Student: The site's most distinctive residue is a phenylalanine in the target's C-terminal tail, surrounded by side chains from the binder, a nanobody.

The target is a DUF2218 domain-containing protein from Maritalea: MKRSTAIFKTEKGERYLGQLVKHFAHKIDAAYEGDKGYIKFEFGTVNLNADHQGLNMLIDALDQEALDRTKKVTENHLVRFAFREELESLDWEDFSFNA

The starting nanobody is: QVQLQESGGGLVQAGGSLRLSCVASGRNISGDVMVWFRQAPGKERKFVAAIELTRTNYAESVKGRFTISRDNAKNTVHLQMNSLKPEDTAVYYCHSFKPGLVWSYWGKGTQVTVSS

The predicted pose of the binder on its target:
Amino acid sequence: MKRSTAIFKTEKGERYLGQLVKHFAHKIDAAYEGDKGYIKFEFGTVNLNADHQGLNMLIDALDQEALDRTKKVTENHLVRFAFREELESLDWEDFSFNA
Amino acid sequence: QVQLQESGGGLVQAGGSLRLSCVASGRNISGDVMVWFRQAPGKERKFVAAIELTRTNYAESVKGRFTISRDNAKNTVHLQMNSLKPEDTAVYYCHSFKPGLVWSYWGKGTQVTVSS
């Protein structure tokens, strides 16, 4: 399993969480409840948590290709939604386990 | 209602040790991936250590100095921090998720300050 995390520092974390989830929920398993949400792509899952610092994201994917794909889809949509805050990219930090 | 509560932070001199605890309530964390993150002043939140079942992983900067462990009877995860350096100064956050489930949970953090 490949995993990565990022935070978008913003006062509007819960709002962006809702936007991201609503965008995908039409076609795939995605839902949110207050300050928590998820998007379950076929290739990877994004766990979303909003707090006072912003929007926390954690990706759980089967392999590196799936991880990179999930990062790209999530990041591209968030960048588009957050154009007024001039977000250009996220600082993803990968982590994995030794067997 | 799920809650994670970190404790054990404080002020310590360089070379010293601290042991952090993260106690969970509202769910059994024995099957979860438990993760410690830290956020230094003015920096992004960074991975420190993770445990899934008995498997562990560490950020390179803490390998050999920090040990993550799990006490399932107390629904608790620990981070033993030895040979502390000023660079380890940060707020330390506990995070919990279970592969195959979609919700994850964050603690509120505990401050660790390492003075020279």

Tutor: That is the target's Phe97; the binder has its own Phe97, since numbering runs sequentially along each chain, without an antibody scheme. Every structure and binding effect here comes from prediction, not laboratory measurement. Changes are always in the binder, and their contact partners belong to the target. The baseline is the best design so far.

Student: In CDR3, take lysine 98 to arginine, valine 102 to leucine and serine 104 to asparagine. Lys98 has no steady partner, Val102 meets Tyr38 and Asn47, and Ser104 meets Asn47 and Asn49. If built, would this variant beat the starting design?

Tutor: Most likely, yes, and it becomes the baseline. Leu102 covers Tyr32, Gly37 and Tyr38, Asn104 hydrogen-bonds to Leu48's backbone, and the backbone at 98, 100 and 101 bonds to Asn47. The loop seems better seated, though no single change can take credit.

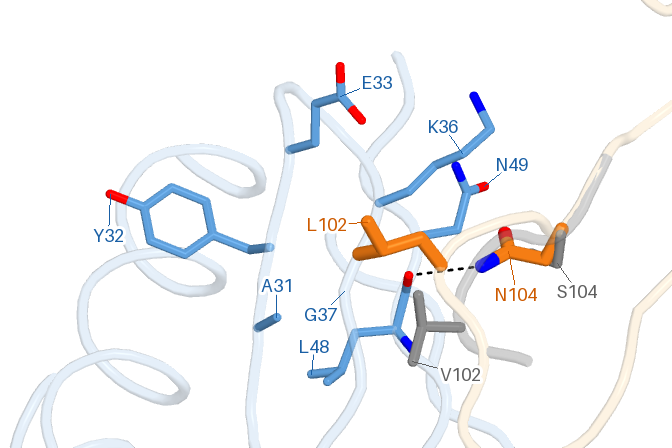
Valine 102 to leucine and serine 104 to asparagine near target Tyr32, Gly37 and Leu48, with old side chains gray, new ones orange and target residues blue. Here and below, any dashes link polar atoms that lie close in one sampled model; a bond that most other predictions lack is treated as absent in the text.

Student: Consider valine 35 to tyrosine in CDR1, with glycine 100 to leucine. Val35 grazes Phe95, and Gly100's backbone bonds to Lys40 and Asn47. Would binding stay the same?

Tutor: No, it is predicted to fall sharply. No reliable docked arrangement emerges, so crowding by either larger side chain is only a guess.

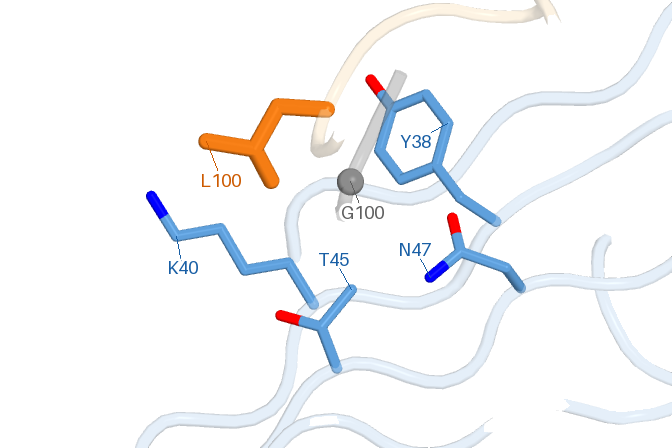
Glycine 100 to leucine, with target Tyr38, Lys40 and Asn47.

Student: CDR2's Asn57 bonds to Ser96's backbone and touches the target's Phe97. Does asparagine 57 to alanine improve or worsen binding?

Tutor: It improves predicted binding, so we keep it. Alanine gives up the hydrogen bond but retains the ring contact. A small nonpolar group may suit this aromatic tail better than an amide that must shed water.

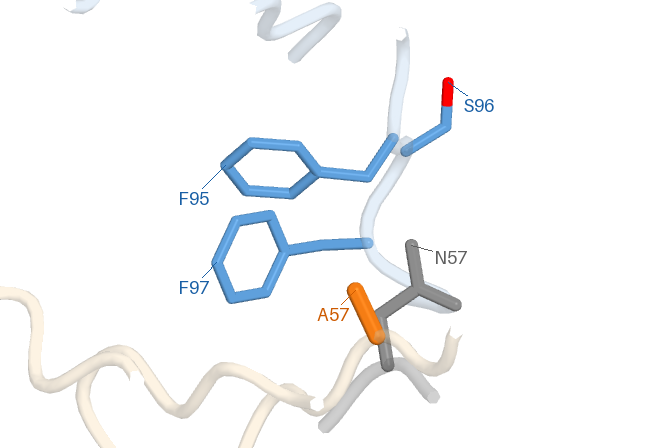
Asparagine 57 to alanine beside target Phe95, Ser96 and Phe97.

Student: Take valine 33 to isoleucine and leucine 101 to lysine. Val33 brushes Arg3 and the target's Phe97; Leu101's backbone bonds to Asn47. Would this variant beat the baseline?

Tutor: Most likely, yes; both changes carry forward. Ile33 rests against Arg3, and Lys101 keeps the backbone bond. Extra reach at 33 or a more soluble residue at 101 might help, but they aren't tested separately.

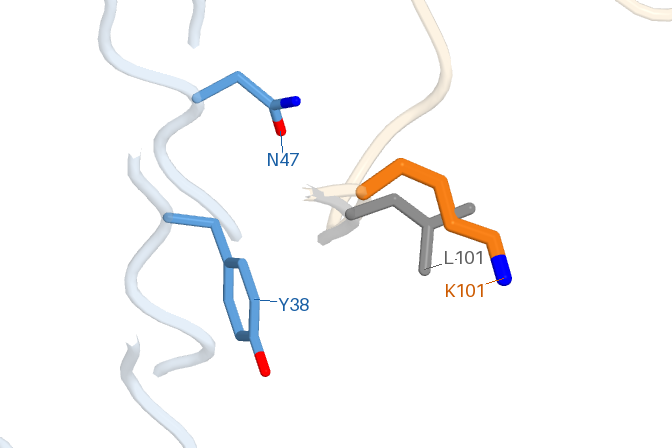
Leucine 101 to lysine, with target Tyr38 and Asn47.

Student: Arg55 lies against the target's Phe97, and Pro99 against Asp60. With arginine 55 to asparagine and proline 99 to phenylalanine, would binding be unchanged?

Tutor: No, it is expected to increase, making this the baseline. Asn55 still touches the ring, while Phe99 spreads across Arg3, Thr45, Asn47, Leu58, Ile59 and Asp60. Covering that sheet surface plausibly helps, though Asn55 may contribute.

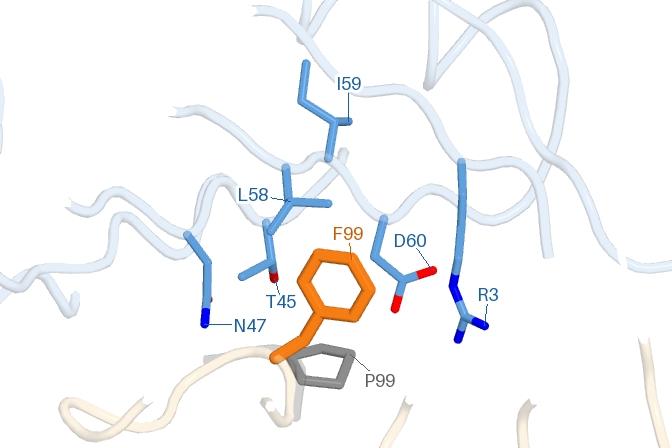
Proline 99 to phenylalanine among target Arg3, Thr45, Leu58 and Asp60.

Student: Glu52 forms a salt bridge with Arg3 and touches the target's Phe97; Gly100 bonds to Asn47. What do glutamate 52 to leucine and glycine 100 to leucine do together?

Tutor: They greatly worsen predicted binding. Leu100 keeps the backbone bond and adds Tyr38, Lys40 and Thr45, but Leu52 cannot pair with Arg3. The lost charge pair is one suspect; another is losing glycine's flexibility, since both variants with Leu100 fare badly.

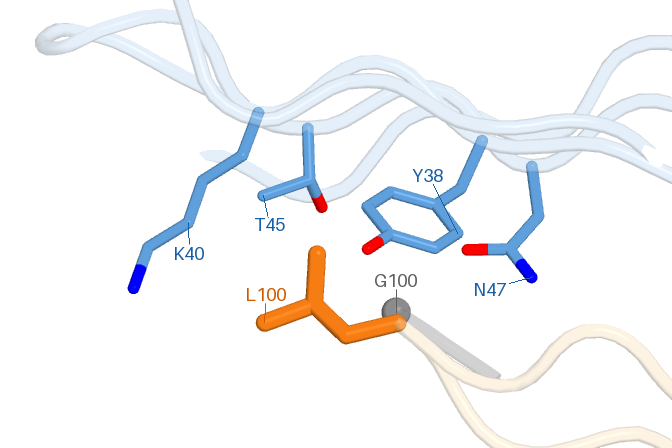
Glycine 100 to leucine beside target Tyr38, Lys40 and Thr45.

Student: The binder's Phe97 touches Leu58, and Phe99 covers its broad patch. Would phenylalanine 97 to tyrosine with phenylalanine 99 to leucine outdo the baseline?

Tutor: Probably not; it should fall short. Tyr97 gains a hydrogen bond to Asp60, but Leu99 reaches only Thr45 and Asp60. The new bond may not repay the surface left uncovered.

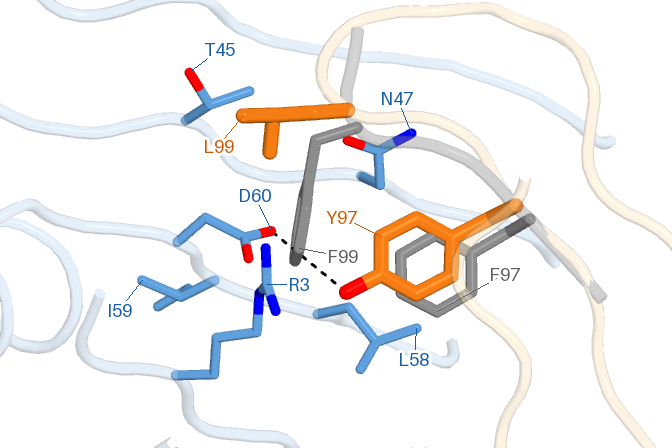
Phenylalanine 97 to tyrosine and phenylalanine 99 to leucine near target Thr45, Leu58 and Asp60.

Student: Arg98 bonds to Asn47 through its backbone. If arginine 98 to asparagine were the only difference, would binding remain the same?

Tutor: Yes, about the same in the prediction, so Arg98 stays. The bond survives, as it needs no particular side chain.

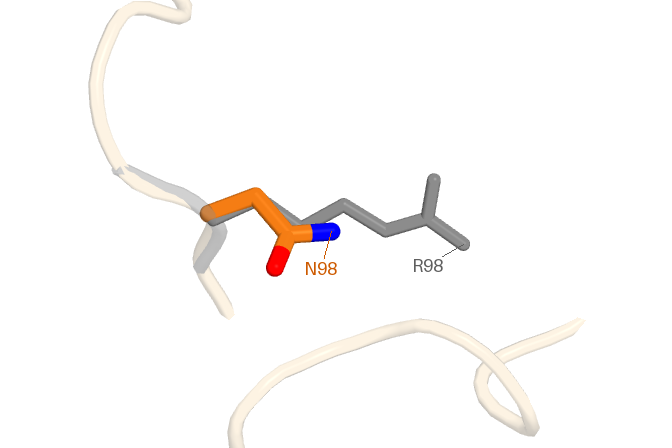
Arginine 98 to asparagine, with no target residue near enough to draw.

Student: Leu102 now lies against Ala31, Tyr32, Gly37 and Tyr38, and Asn104 against Asn49. Do leucine 102 to threonine and asparagine 104 to arginine help or hurt?

Tutor: They hurt badly in the model. Thr102 ends up faintly touching Asp51 and Arg104 bonds to Thr5, far from the old partners. The binder appears to shift, perhaps because threonine is too short and polar to hold leucine's place, or because arginine doesn't fit.

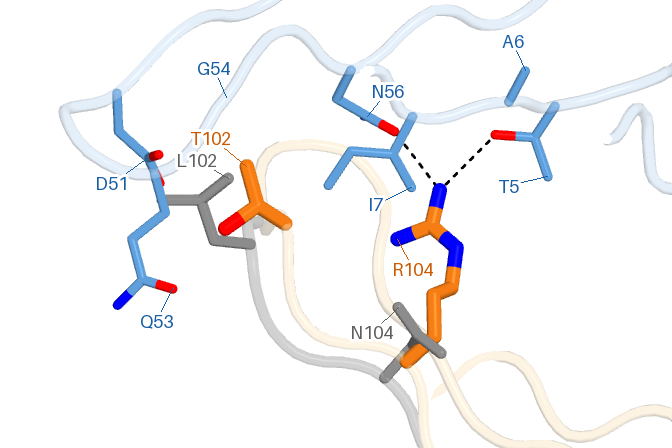
Leucine 102 to threonine and asparagine 104 to arginine near target Thr5 and Asp51, with the old binder overlaid on the new pose.

Student: CDR2's Ala50 touches the target's Phe95 and Phe97, and Phe99 spans Arg3 to Asp60. Would alanine 50 to isoleucine with phenylalanine 99 to leucine beat the baseline?

Tutor: Probably not; it is predicted to fall far short. Ile50 keeps both rings, but Leu99 retains only Asp60, and the framework's Lys46 loses its salt bridge to Asp91. Extra bulk at 50 may displace the tail, compounding the loss at 99.

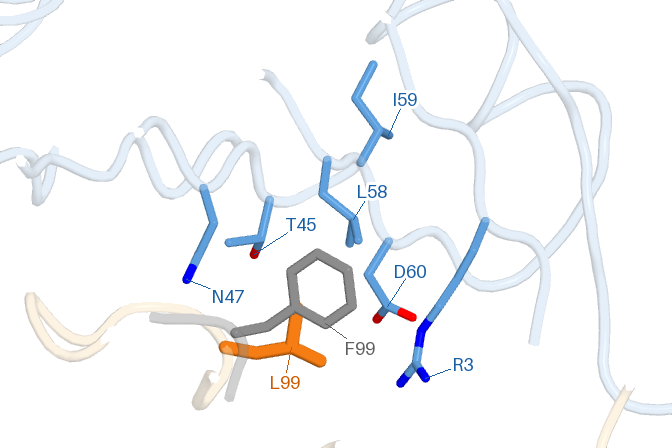
Phenylalanine 99 to leucine, with target Arg3, Leu58 and Asp60.

Student: Thr56 skims the target's Phe97 and Asn98, and His95 skims Asn49 and Leu58. After threonine 56 to valine and histidine 95 to asparagine, would binding hold steady?

Tutor: No, it is expected to decrease. Val56 gains a backbone-to-backbone bond with Asn98, and Asn95 remains at the fringe of Leu58. These contacts don't explain the decline.

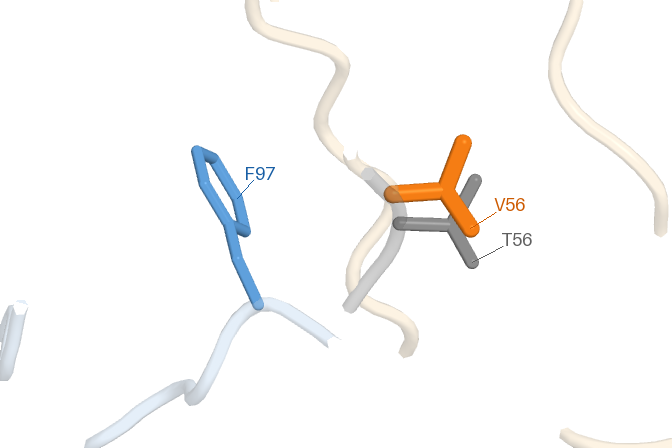
Threonine 56 to valine beside target Phe97.

Student: Ile51 grazes the target's Phe97, Arg98 bonds to Asn47, and Leu102 sits by Tyr32 and Tyr38. How do isoleucine 51 to proline, arginine 98 to glutamine and leucine 102 to isoleucine affect binding?

Tutor: The prediction is far worse, with no trustworthy complex. Proline could disrupt the binder's strand at 51, or isoleucine's branching could fit poorly at 102, but neither is isolated.

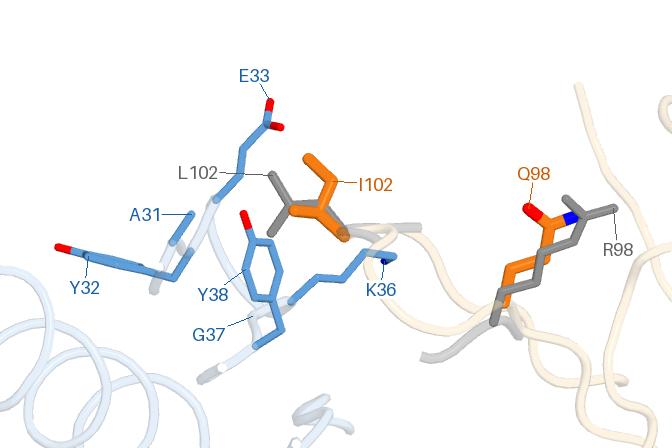
Leucine 102 to isoleucine and arginine 98 to glutamine, overlaid on the earlier pose with target Tyr32, Gly37 and Tyr38.

Student: Ala57 touches both tail phenylalanines, and the binder's Phe97 touches Leu58. Would alanine 57 to valine with phenylalanine 97 to isoleucine come out ahead?

Tutor: Probably not; the model puts it behind. Both keep their partners and Ile97 adds Asn47, yet the binder's Phe47 loses side-chain contact with Glu93, and Phe99 loses Thr45. The branched side chains may unsettle their neighbors.

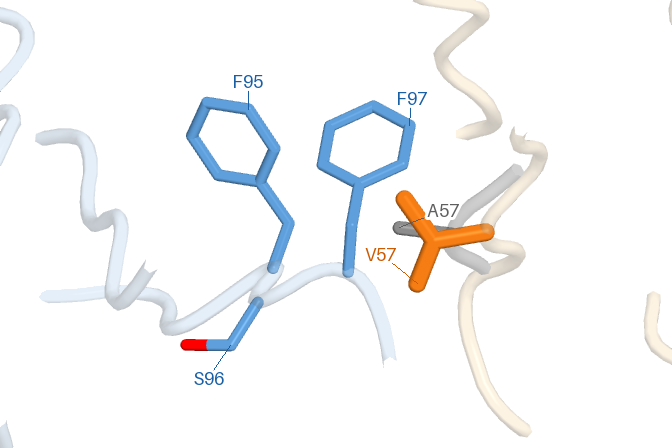
Alanine 57 to valine beside target Phe95, Ser96 and Phe97.

Student: Ala50 meets the tail rings, Glu52 pairs with Arg3, and Phe99 covers the sheet. Would alanine 50 to isoleucine, glutamate 52 to aspartate and phenylalanine 99 to tyrosine leave binding unchanged?

Tutor: No, computed binding drops steeply. Tyr99 keeps the patch and bonds to Ile59's backbone, and Asp52 keeps the salt bridge. However, positions 50 and 52 both lose the target's Phe97, and the binder's Phe47 loses its backbone bond to Glu93. A disturbed tail is plausible, so tyrosine itself may not be at fault.

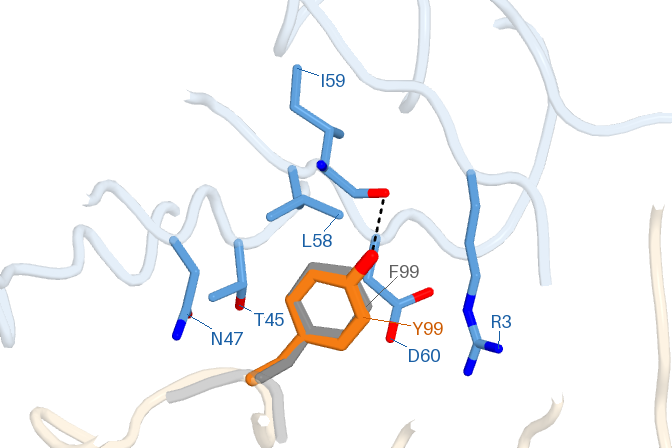
Phenylalanine 99 to tyrosine among target Arg3, Leu58, Ile59 and Asp60.

Student: Ile51 brushes the target's Phe97, Glu52 holds Arg3, and His95 brushes Asn49 and Leu58. Do isoleucine 51 to leucine, glutamate 52 to aspartate and histidine 95 to asparagine improve things?

Tutor: They worsen predicted binding. The salt bridge survives and contacts hardly move, leaving the cause unclear. Asp52 and Asn95 each recur in weaker variants, but never alone.

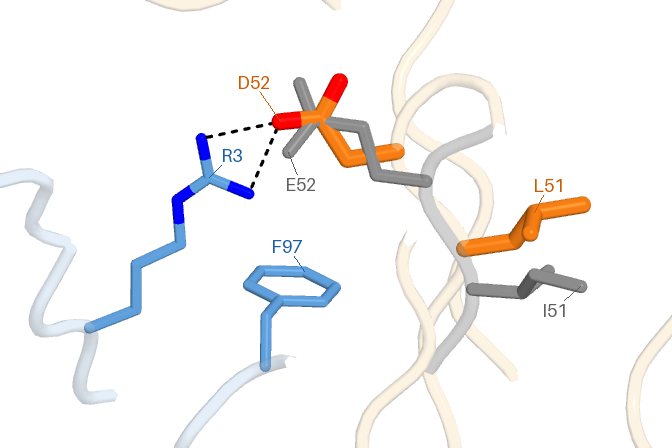
Glutamate 52 to aspartate and isoleucine 51 to leucine near target Arg3 and Phe97.

Student: Ile33 grazes Arg3, Asn55 touches the target's Phe97, and Leu102 sits by Tyr32 and Tyr38. Would isoleucine 33 to proline, asparagine 55 to aspartate and leucine 102 to phenylalanine beat the baseline?

Tutor: Probably not; the modelled loss is large. Phe102 adds Glu33 and Lys36, Asp55 keeps the ring, and Pro33 has no lasting partner. Proline may distort CDR1, or the new charge or bulk may cost more than the added contacts return.

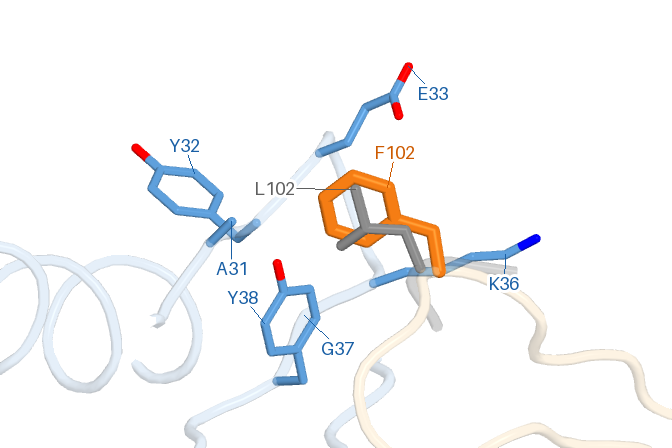
Leucine 102 to phenylalanine among target Tyr32, Glu33, Lys36 and Tyr38.

Student: Arg98 still bonds to Asn47 through its backbone. Would arginine 98 to aspartate, reversing the charge, leave binding the same?

Tutor: Yes, roughly, according to the model, and the baseline stands. The bond persists again, suggesting this side chain matters little here.

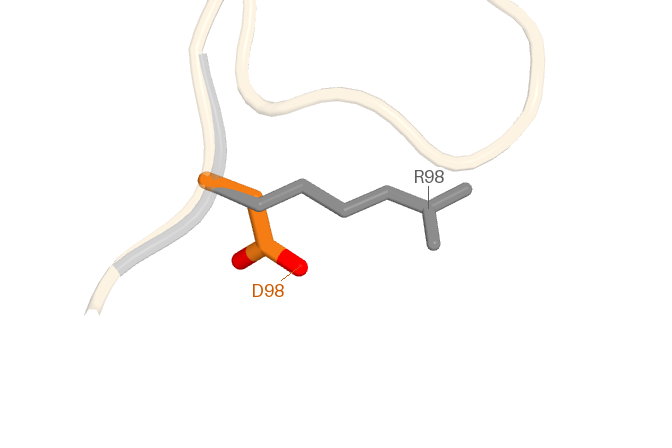
Arginine 98 to aspartate, with no target residue close enough to show.

Student: The binder's Phe97 meets Leu58, and Phe99's patch includes Asp60. Do phenylalanine 97 to tryptophan and phenylalanine 99 to arginine help or hurt?

Tutor: They are predicted to hurt greatly. Trp97 adds Arg3, Asn47 and Phe95. Arg99 forms a salt bridge with Asp60 but otherwise keeps only Thr45. An exposed charge pair may be a poor trade for the ring's coverage, and tryptophan may crowd the sheet.

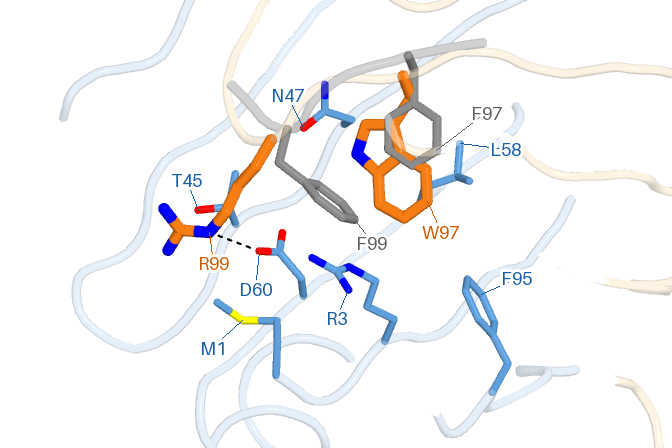
Phenylalanine 97 to tryptophan and phenylalanine 99 to arginine near target Arg3, Leu58, Asp60 and Phe95.

Student: Phe99 lies across the sheet, and Asn104 touches Asn49. Would phenylalanine 99 to asparagine with asparagine 104 to serine surpass the baseline?

Tutor: Probably not; weaker binding is expected. Ser104 keeps Asn49, and Asn99 hydrogen-bonds to Asn47 and Asp60, but leaves Arg3, Leu58 and Ile59. Arg98's backbone bond also disappears. Polar bonds again seem not to replace broad coverage.

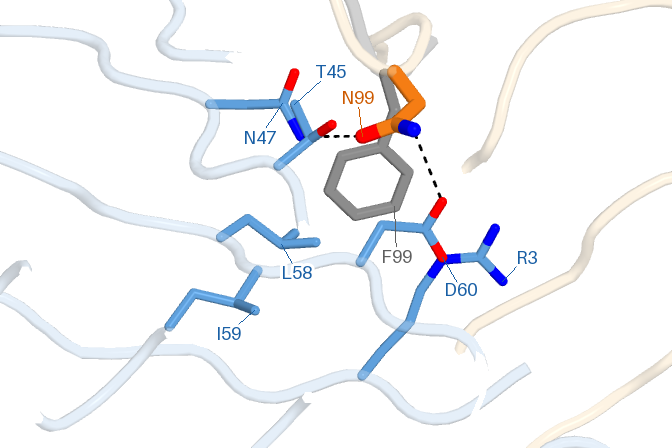
Phenylalanine 99 to asparagine, with target Asn47, Leu58 and Asp60.

Student: Which design is best overall?

Tutor: The baseline carrying Ile33, Asn55, Ala57, Arg98, Phe99, Lys101, Leu102 and Asn104. It has a confidently modelled interface and is predicted to bind far better than the start: QVQLQESGGGLVQAGGSLRLSCVASGRNISGDIMVWFRQAPGKERKFVAAIELTNTAYAESVKGRFTISRDNAKNTVHLQMNSLKPEDTAVYYCHSFRFGKLWNYWGKGTQVTVSS

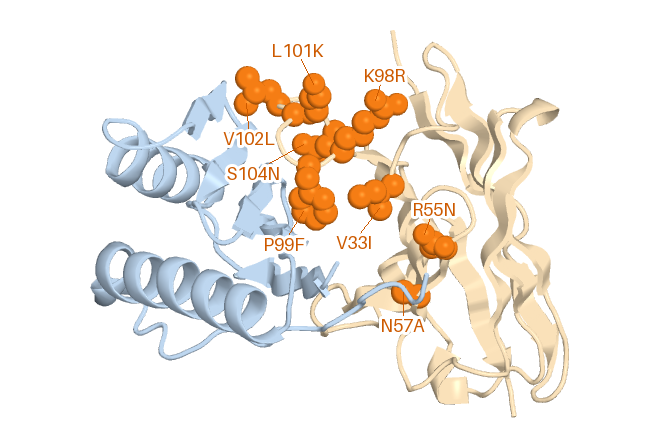
The whole final complex, target pale blue and binder pale orange, with side chains that differ from the start as orange spheres.

Student: What does this target want from a binder?

Tutor: The predictions favor small residues at binder positions 50 and 57 against the target's Phe95 and Phe97, and glutamate at 52 paired with Arg3. In CDR3, they favor phenylalanines at 97 and 99 over the sheet around Leu58, leucine at 102 beside Tyr32 and Tyr38, and backbone bonds to Asn47 from 98 and Gly100. The side chain at 98 seems flexible in choice.

The framework, never varied, also carries the interface: Arg45 and Lys46 pair with the target's Asp51 and Asp91, Gln39 bonds to Gln53, and Phe47 lies against Thr5, Glu93 and Phe95.

The predictions disfavor bulk at 50 or 100, prolines at 33 or 51, and trading the ring at 99 for an aliphatic or polar group. Those cautions come from combined changes, so each is an inference. Throughout, an added hydrogen bond or contact is no guarantee of better predicted binding.